# Side-chain swaps in a minibinder against FliS

The target was the flagellar export chaperone FliS from Enterococcus.

Target sequence: MKMYQKKPDQYLKNQVMSASPNKLIEMLMEAGIKNIRLGVLALEMKQVVKAGEYFIKAQDIVSELRYSINSEIESEIPDQLIQLYDFMYNQLVIGNVDQDIQVLQDVQKMLTELLETWKELTEQQ

Starting binder: SNLPGDKTLEEARRVLANIIRYFRRVKDALRKSDAGDISDEEREELRRIVPEPLVVQYEITGTDAEEAQ

Modelled complex:
């Protein structure tokens, strides 16, 4: 294999692994999960107003994740991420209004699974 | 797409699973490229997918999540 042909493989690795924005996305996902968890805890403690503040913060975080996706990519993955974040946002609104812990925890679980896979992709092991 | 009700949840889980599978394929290809094991077909598919970075353009305001306490 020519050294130039090996450069495309290293280029792929550098695109995925090197950007500080990848770490910033990881931190946003962690913050979203934390706010959902704190909101659910507040609901369990009957602190409805405080819970709502946490869920609004989680909605803002998910919105930031959604609007930061590069939709110029010619593949279905960016569109699927947008669709997933739109779903999470809507479910956070519904779960907050209805005080529906199961709906909120479903969003928390989805965001957690996404974070775990993102960390596997972007971190050195 | 207009996906209300239970089908909306099932659709969202399917979308999540697809994204997870995509990320794992990219991870596996990066691991194989270090070992030199990628087939020509896999290499061409990953060039199509990965040249569009997963990096988002985002301005972070720092410690907002820490102040949610």
């Amino acid at each position: 294999m020519k050294m130039y042909q090996k450069k495309p493989d290293q280029y792929l690795k550098n695109q995925v692994m090197s950007a500080s924005p990848n770490k910033l996305i990881e931190m946003l996902m962690e913050a979203g999960i934390k706010n959902i968890r704190l909101g659910v805890l507040a609901l369990e403690m009957k602190q409805v107003v405080k819970a709502g503040e946490y869920f609004i913060k989680a909605q803002d975080i998910v919105s930031e994740l959604r609007y930061s996706i590069n939709s110029e990519i010619e593949s279905e993955i960016p569109d699927q991420l947008i669709q997933l974040y739109d779903f999470m946002y809507n479910q956070l609104v519904i779960g907050n209004v209805d005080q529906d812990i199961q709906v909120l925890q479903d969003v928390q679980k989805m965001l957690t699974e996404l974070l775990e896979t993102w960390k596997e992709l972007t971190e050195q092991q | 797409s207009n996906l209300p009700g239970d089908k909306t949840l099932e659709e969202a889980r399917r979308v999540l699973a697809n994204i997870i599978r995509y990320f794992r394929r990219v991870k596996d290809a990066l691991r194989k490229s270090d070992a030199g094991d990628i087939s020509d077909e896999e290499r061409e598919e990953l060039r199509r997918i990965v040249p569009e970075p997963l990096v988002v353009q985002y301005e972070i305001t720092g410690t907002d999540a820490e102040e949610a306490q």

Every structure described here, and every gain, loss or lack of change, was estimated by computation rather than measured.

## Trial 1: Leu16→His + Arg24→Lys

Both swaps fell in the binder's first helix. Leu16 nestled among Leu84, Met110, Glu113 and Leu114 of FliS, while Arg24 only grazed the target's Thr117 and Glu120.

The pair was predicted to be deleterious, and the start remained the running best. The variant could not be placed reliably on FliS. A polar histidine in a mostly hydrophobic patch seems the likelier culprit, although the two swaps were not tested separately.

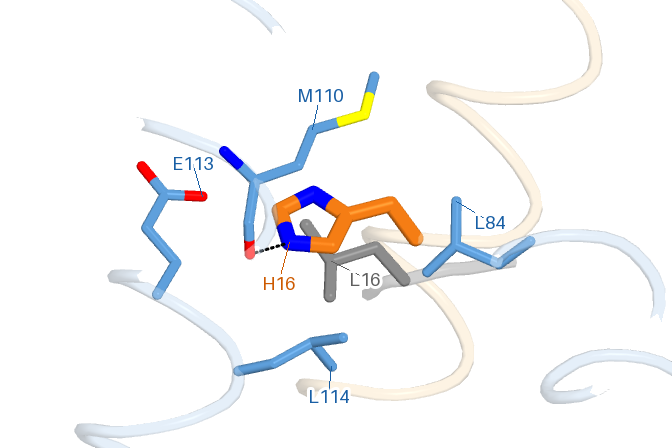
Leu16→His beside FliS Leu84, Met110, Glu113 and Leu114, with the old side chain in gray, the new one in orange and target residues in blue. Here and below, any dashes link polar atoms that lie close in one sampled model; some don't hold up in repeat predictions, and the text doesn't count them.

## Trial 2: Ile20→Thr + Glu52→Met

Ile20, in the binder's first helix, rested on FliS Thr117. Glu52, in the second helix, leaned against FliS Ile73.

Together the swaps were predicted to be neutral, and they were not kept. Thr20 still reached the target's Thr117, but Met52 found no lasting partner. The binder shifted, and its Arg47 left FliS Pro8. Threonine branches close to the backbone as isoleucine does, which may explain why that contact survived.

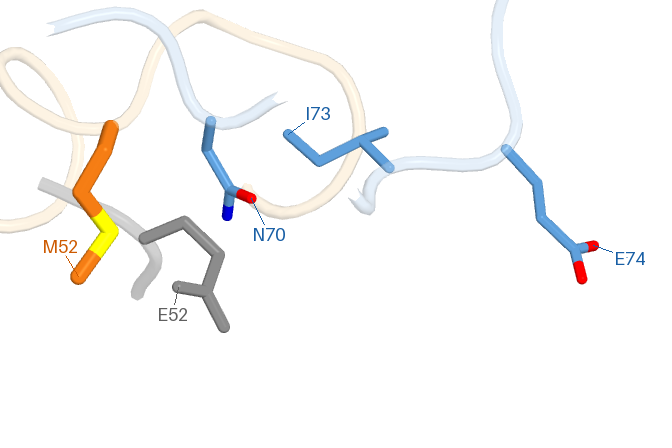
Glu52→Met with FliS Asn70, Ile73 and Glu74.

## Trial 3: Asp34→Ala

Late in the binder's first helix, Asp34 formed a salt bridge with FliS Lys13.

Trimming it to alanine came out neutral in the prediction, leaving the running best unchanged. Ala34 had no consistent contact, and the binder again moved so that its Arg47 parted from FliS Pro8. Salt bridges near water often contribute little, because both charges are already well solvated when apart, and this one may fit that pattern.

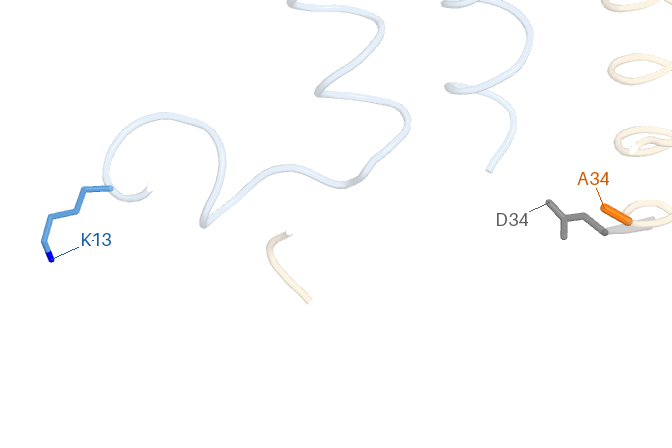
Asp34→Ala with FliS Lys13.

## Trial 4: Leu54→Met

Leu54, in the binder's second helix, only brushed FliS Asn22.

Methionine was predicted to make no real difference and was dropped. In a shifted pose it lightly touched FliS Leu81, while binder Ile19 lost contact with FliS Leu84. Exchanging one loosely engaged hydrophobic side chain for another probably left little to gain or lose.

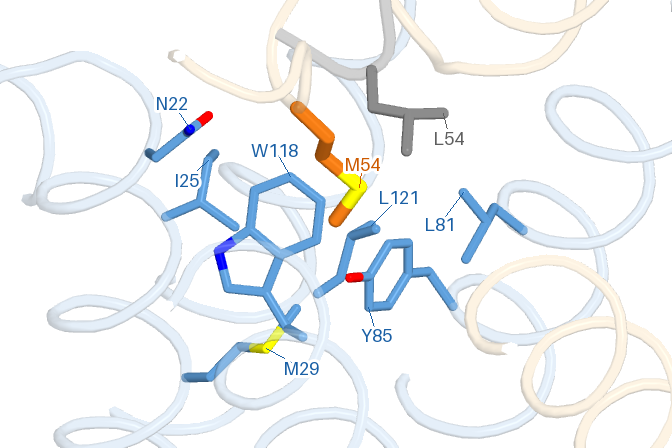
Leu54→Met among FliS residues including Asn22, Leu81, Trp118 and Leu121.

## Trial 5: Arg43→Thr

From the binder's second helix, Arg43 paired its positive charge with FliS Asp9.

The predicted effect of threonine was neutral, so arginine stayed. The short, uncharged side chain made no stable contact, and the binder resettled with its Arg47 away from FliS Pro8. This salt bridge, too, appeared dispensable.

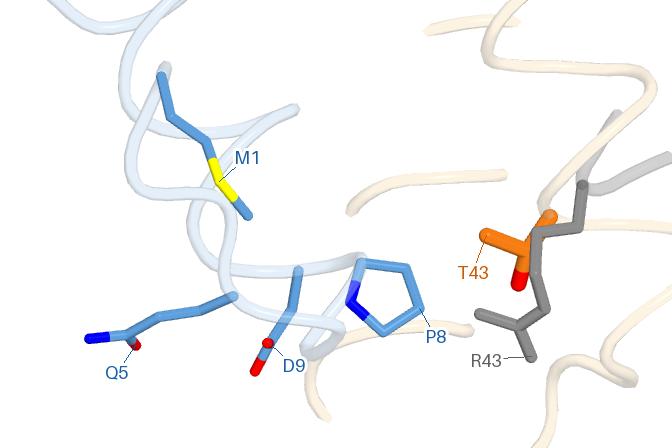
Arg43→Thr with FliS Met1, Gln5, Pro8 and Asp9.

## Trial 6: Leu16→Phe

This swap changed only binder Leu16, the first-helix residue seated against FliS Leu84, Met110, Glu113 and Leu114.

Phenylalanine was predicted to be deleterious and was discarded. No trustworthy pose emerged, so its contacts could not be read. Since phenylalanine is also hydrophobic, the patch seems to select for size and shape, and a broad, rigid ring may not fit where leucine does.

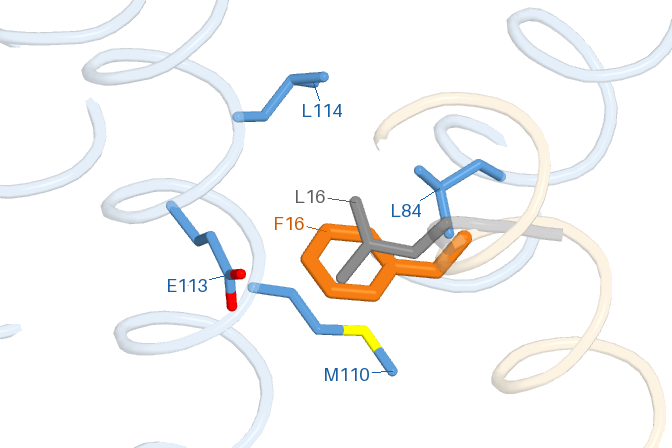
Leu16→Phe beside FliS Leu84, Met110, Glu113 and Leu114.

## Trial 7: Asp34→Glu

Binder Asp34, the partner of FliS Lys13, was lengthened by one carbon while keeping its charge.

The change was predicted to be neutral and was not adopted. Glu34 held no steady contact, and as the binder moved, its Ile19 and Arg47 came off FliS Leu84 and Pro8, respectively. Alanine and glutamate had both given up the bridge at no evident cost, suggesting that it carried little weight.

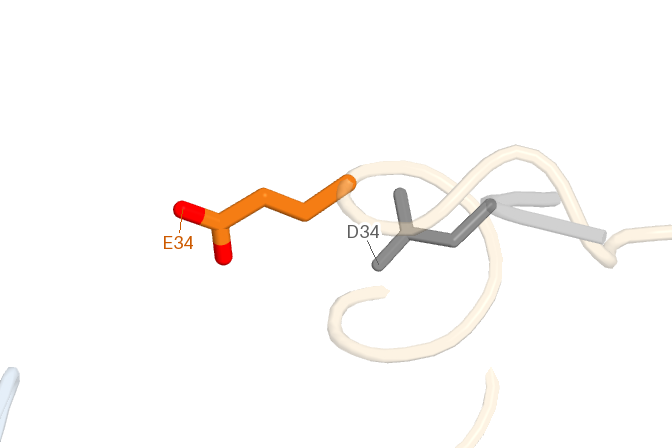
Asp34→Glu, with the old binder laid onto the new pose and no FliS residue close enough to draw.

## Trial 8: Phe23→Lys

Phe23 projected from the binder's first helix onto Thr117, Trp118 and Leu121 of FliS.

The prediction for lysine was deleterious, and phenylalanine was retained. The variant had no dependable placement on the target. Most likely the swap removed a broad nonpolar contact and put a charge where it would have to shed water with nothing to compensate.

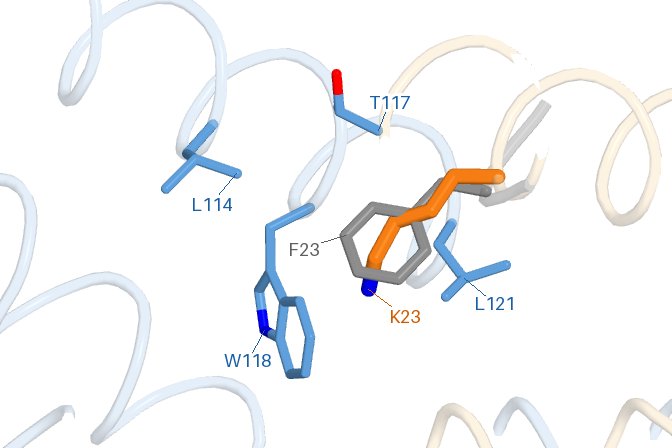
Phe23→Lys with FliS Leu114, Thr117, Trp118 and Leu121.

## Trial 9: Val26→Leu + Leu30→Pro

Further along the binder's first helix, Val26 touched FliS Leu121, and Leu30 lay across FliS Leu12, Lys13 and Val16.

This combination was predicted to be deleterious, so the start was still the running best. No convincing complex was obtained. Proline lacks the backbone hydrogen that helical bonding needs, so it could have bent the helix as well as removing leucine's contacts. Crowding by the larger residue at position 26 cannot be excluded.

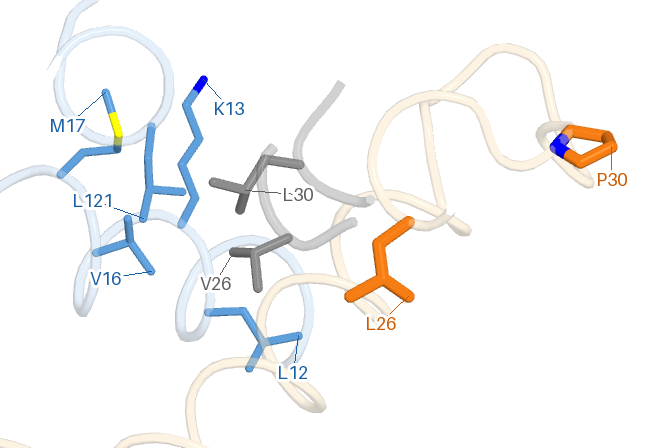
Val26→Leu + Leu30→Pro, with the variant laid onto the earlier design's pose beside FliS Leu12, Lys13, Val16, Met17 and Leu121.

## Trial 10: Lys27→Arg

Lys27, in the binder's first helix, ran alongside FliS Glu120 and formed a salt bridge with it.

Arginine was predicted to be beneficial, and this variant became the running best. Arg27 preserved both interactions and also reached FliS Leu121, although the pose shifted and binder Arg47 lost FliS Pro8. Its longer side chain and flat tip may have let it cover hydrophobic surface while still pairing its charge.

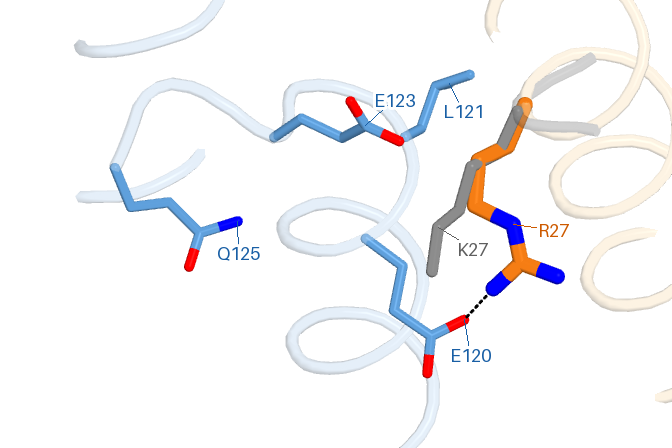
Lys27→Arg with FliS Glu120, Leu121, Glu123 and Gln125.

## Trial 11: Asp6→Pro

Asp6 sat in the loop before the binder's first helix, without a regular partner on FliS.

Proline here was predicted to be beneficial and joined Arg27 in the running best. Pro6 settled against FliS Gln83 and Phe87, while binder Leu9 gave up its own contact with that phenylalanine. Proline's ring often sits well on an aromatic face, and its rigidity, a hazard within a helix, may have steadied this loop.

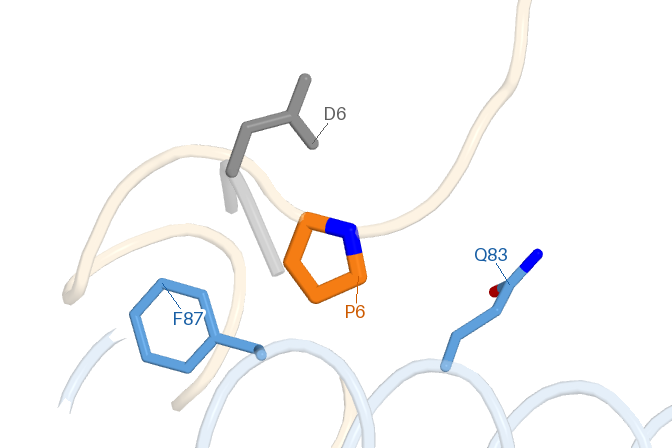
Asp6→Pro with FliS Gln83 and Phe87, the old binder laid onto the new pose.

## Trial 12: Ser33→Leu

Ser33, in the binder's first helix, lay against FliS Asp9 and hydrogen-bonded to it.

The swap was predicted to be neutral, and the running best stood. Leu33 still touched the aspartate but could not supply the hydrogen bond, and a change in pose brought binder Leu54 onto FliS Leu121. The loss and the gain may have roughly cancelled.

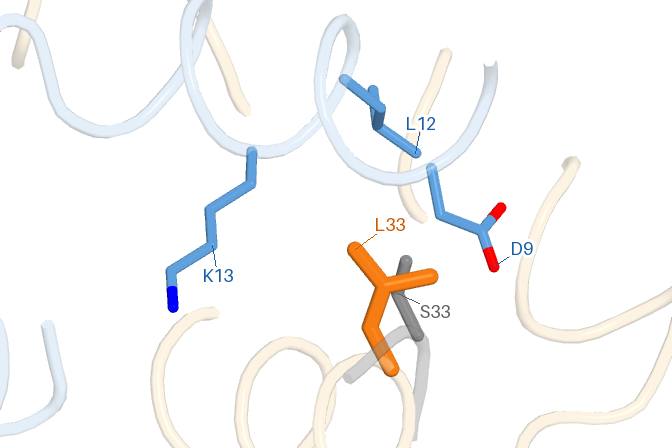
Ser33→Leu with FliS Asp9, Leu12 and Lys13.

## Trial 13: Pro53→Phe + Glu59→Ala

Both swaps lay in the binder's second helix. Pro53 touched FliS Gln15 and made a backbone hydrogen bond to FliS Asn70, whereas Glu59 had no persistent contact.

The pair, predicted to be beneficial, was carried forward. In the rearranged interface, Phe53 met FliS Leu121. Ala59 tucked against FliS Ile73 and Pro78, its backbone hydrogen-bonded to that of FliS Asn70. Binder Val56 picked up FliS Ile77 and Pro78, and binder Gln57 bonded to FliS Asn22, though binder Ser33 left FliS Asp9.

Removing a proline may have relaxed the helix, while a small alanine may have allowed a closer approach. Neither swap can be credited alone.

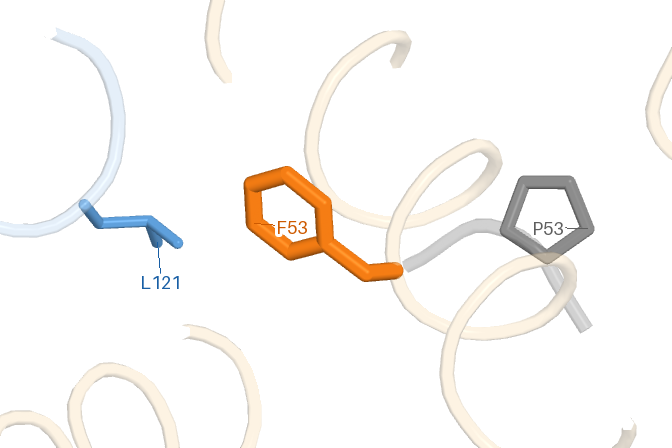
Pro53→Phe with FliS Leu121, the old binder laid onto the new pose.

## Trial 14: Gln57→Arg

Gln57, in the binder's second helix, had just acquired its hydrogen bond to FliS Asn22.

Arginine gave a neutral prediction and was not kept. It bonded instead to the backbone of FliS Gln15 and Val16, apparently trading one polar attachment for another of similar worth.

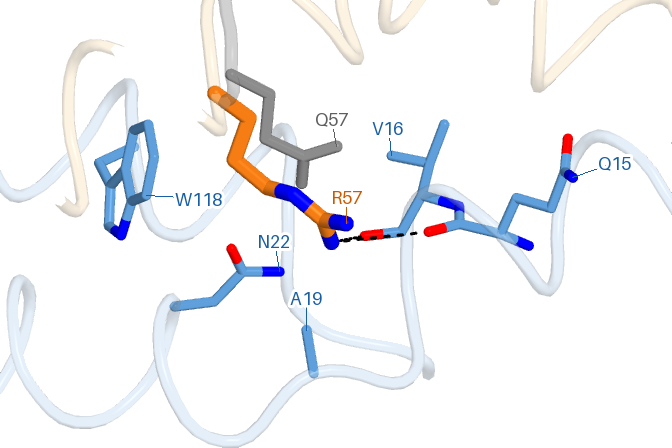
Gln57→Arg with FliS Gln15, Val16, Ala19, Asn22 and Trp118.

## Trial 15: Ser33→Leu + Pro51→Arg

In the running best, neither Ser33 in the first helix nor Pro51 in the second kept steady contact with FliS.

Changing both was predicted to be beneficial, giving a new running best. Leu33 rested on FliS Asp9, and Arg51 on FliS Leu12. Binder Leu30 gained contact with FliS Val16, while binder Arg47 reached FliS Leu12 and hydrogen-bonded to the backbone of FliS Gln5.

The longer side chains plausibly gave fuller coverage of the target's N-terminal region. Leu33 alone had been neutral, which hints at a role for position 51, but that test used an earlier design and did not settle the credit.

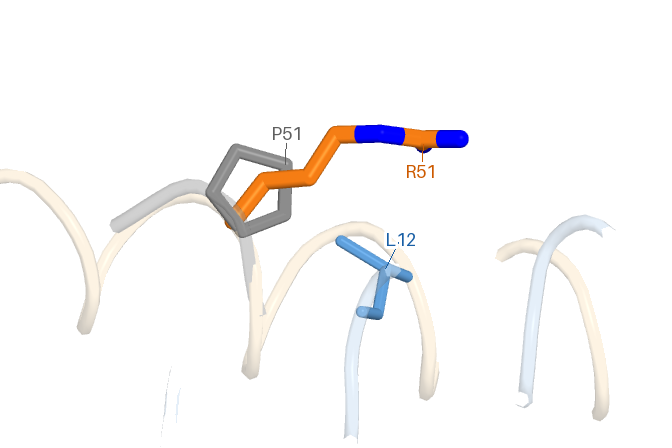
Pro51→Arg with FliS Leu12, the old binder laid onto the new pose.

## Trial 16: Arg27→Gly + Arg51→Gln

Arg27, in the binder's first helix, lay over FliS Glu120 and Leu121 and paired with the glutamate's charge. Arg51, in the second, leaned on FliS Leu12.

Replacing both was predicted to be neutral, and the arginines stayed. Gly27 scarcely reached FliS Leu121, Gln51 maintained the contact with FliS Leu12, and binder Arg47 lost its bond to FliS Gln5. Position 51 therefore seemed not to need a charge. The contacts do not explain why losing Arg27 was tolerated after its earlier benefit.

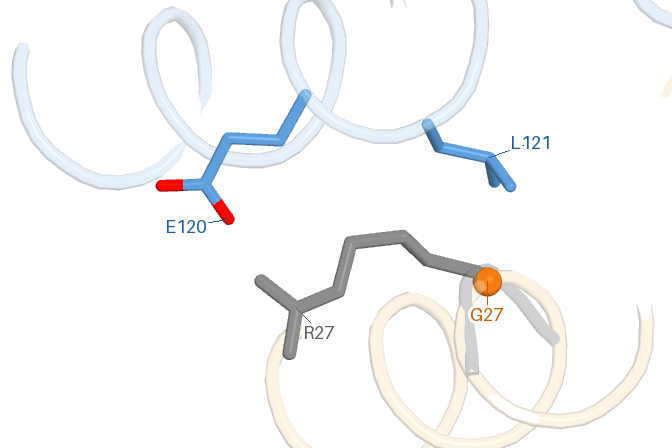
Arg27→Gly with FliS Glu120 and Leu121.

## The best design

The overall best came from trial 15 and carried Asp6→Pro + Lys27→Arg + Ser33→Leu + Pro51→Arg + Pro53→Phe + Glu59→Ala. It was predicted to be far better than the start, and its interface was modelled with confidence.

Final binder: SNLPGPKTLEEARRVLANIIRYFRRVRDALRKLDAGDISDEEREELRRIVREFLVVQYAITGTDAEEAQ

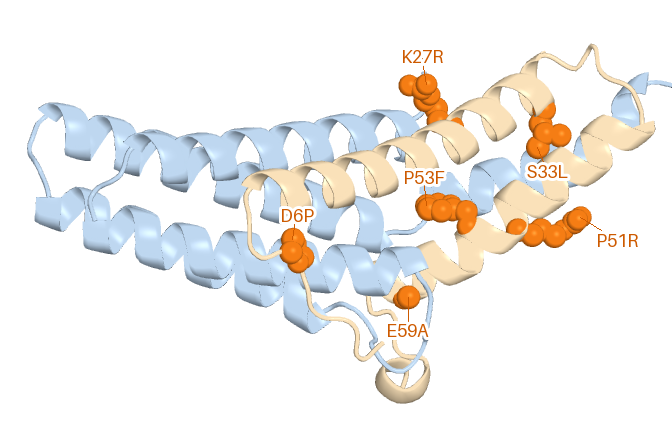
The whole final complex, with FliS in pale blue, the binder in pale orange and the side chains that differ from the start as orange spheres.

## What FliS wants from a binder

The predictions favored a well-fitted hydrophobic face on the binder's first helix. Its clearest anchors were leucine at position 16, facing FliS Leu84, Met110 and Leu114, and phenylalanine at 23, facing FliS Trp118 and Leu121. Binder Val26 and Leu30 extended that face, although they were only tested together.

Around this core, the predictions favored a loop proline at position 6 against FliS Phe87, and arginine over lysine at 27, though a later variant tolerated glycine there. Other gains came in pairs: an aromatic residue at 53 with a small one at 59, and leucine at 33 with a long side chain at 51 reaching FliS Leu12. The salt bridges from binder positions 34 and 43 each looked optional in the starting design.

The changes to avoid, by these predictions, were a bulky ring at position 16, a positive charge at 23, and probably a polar residue at 16 or a helix-breaking proline at 30.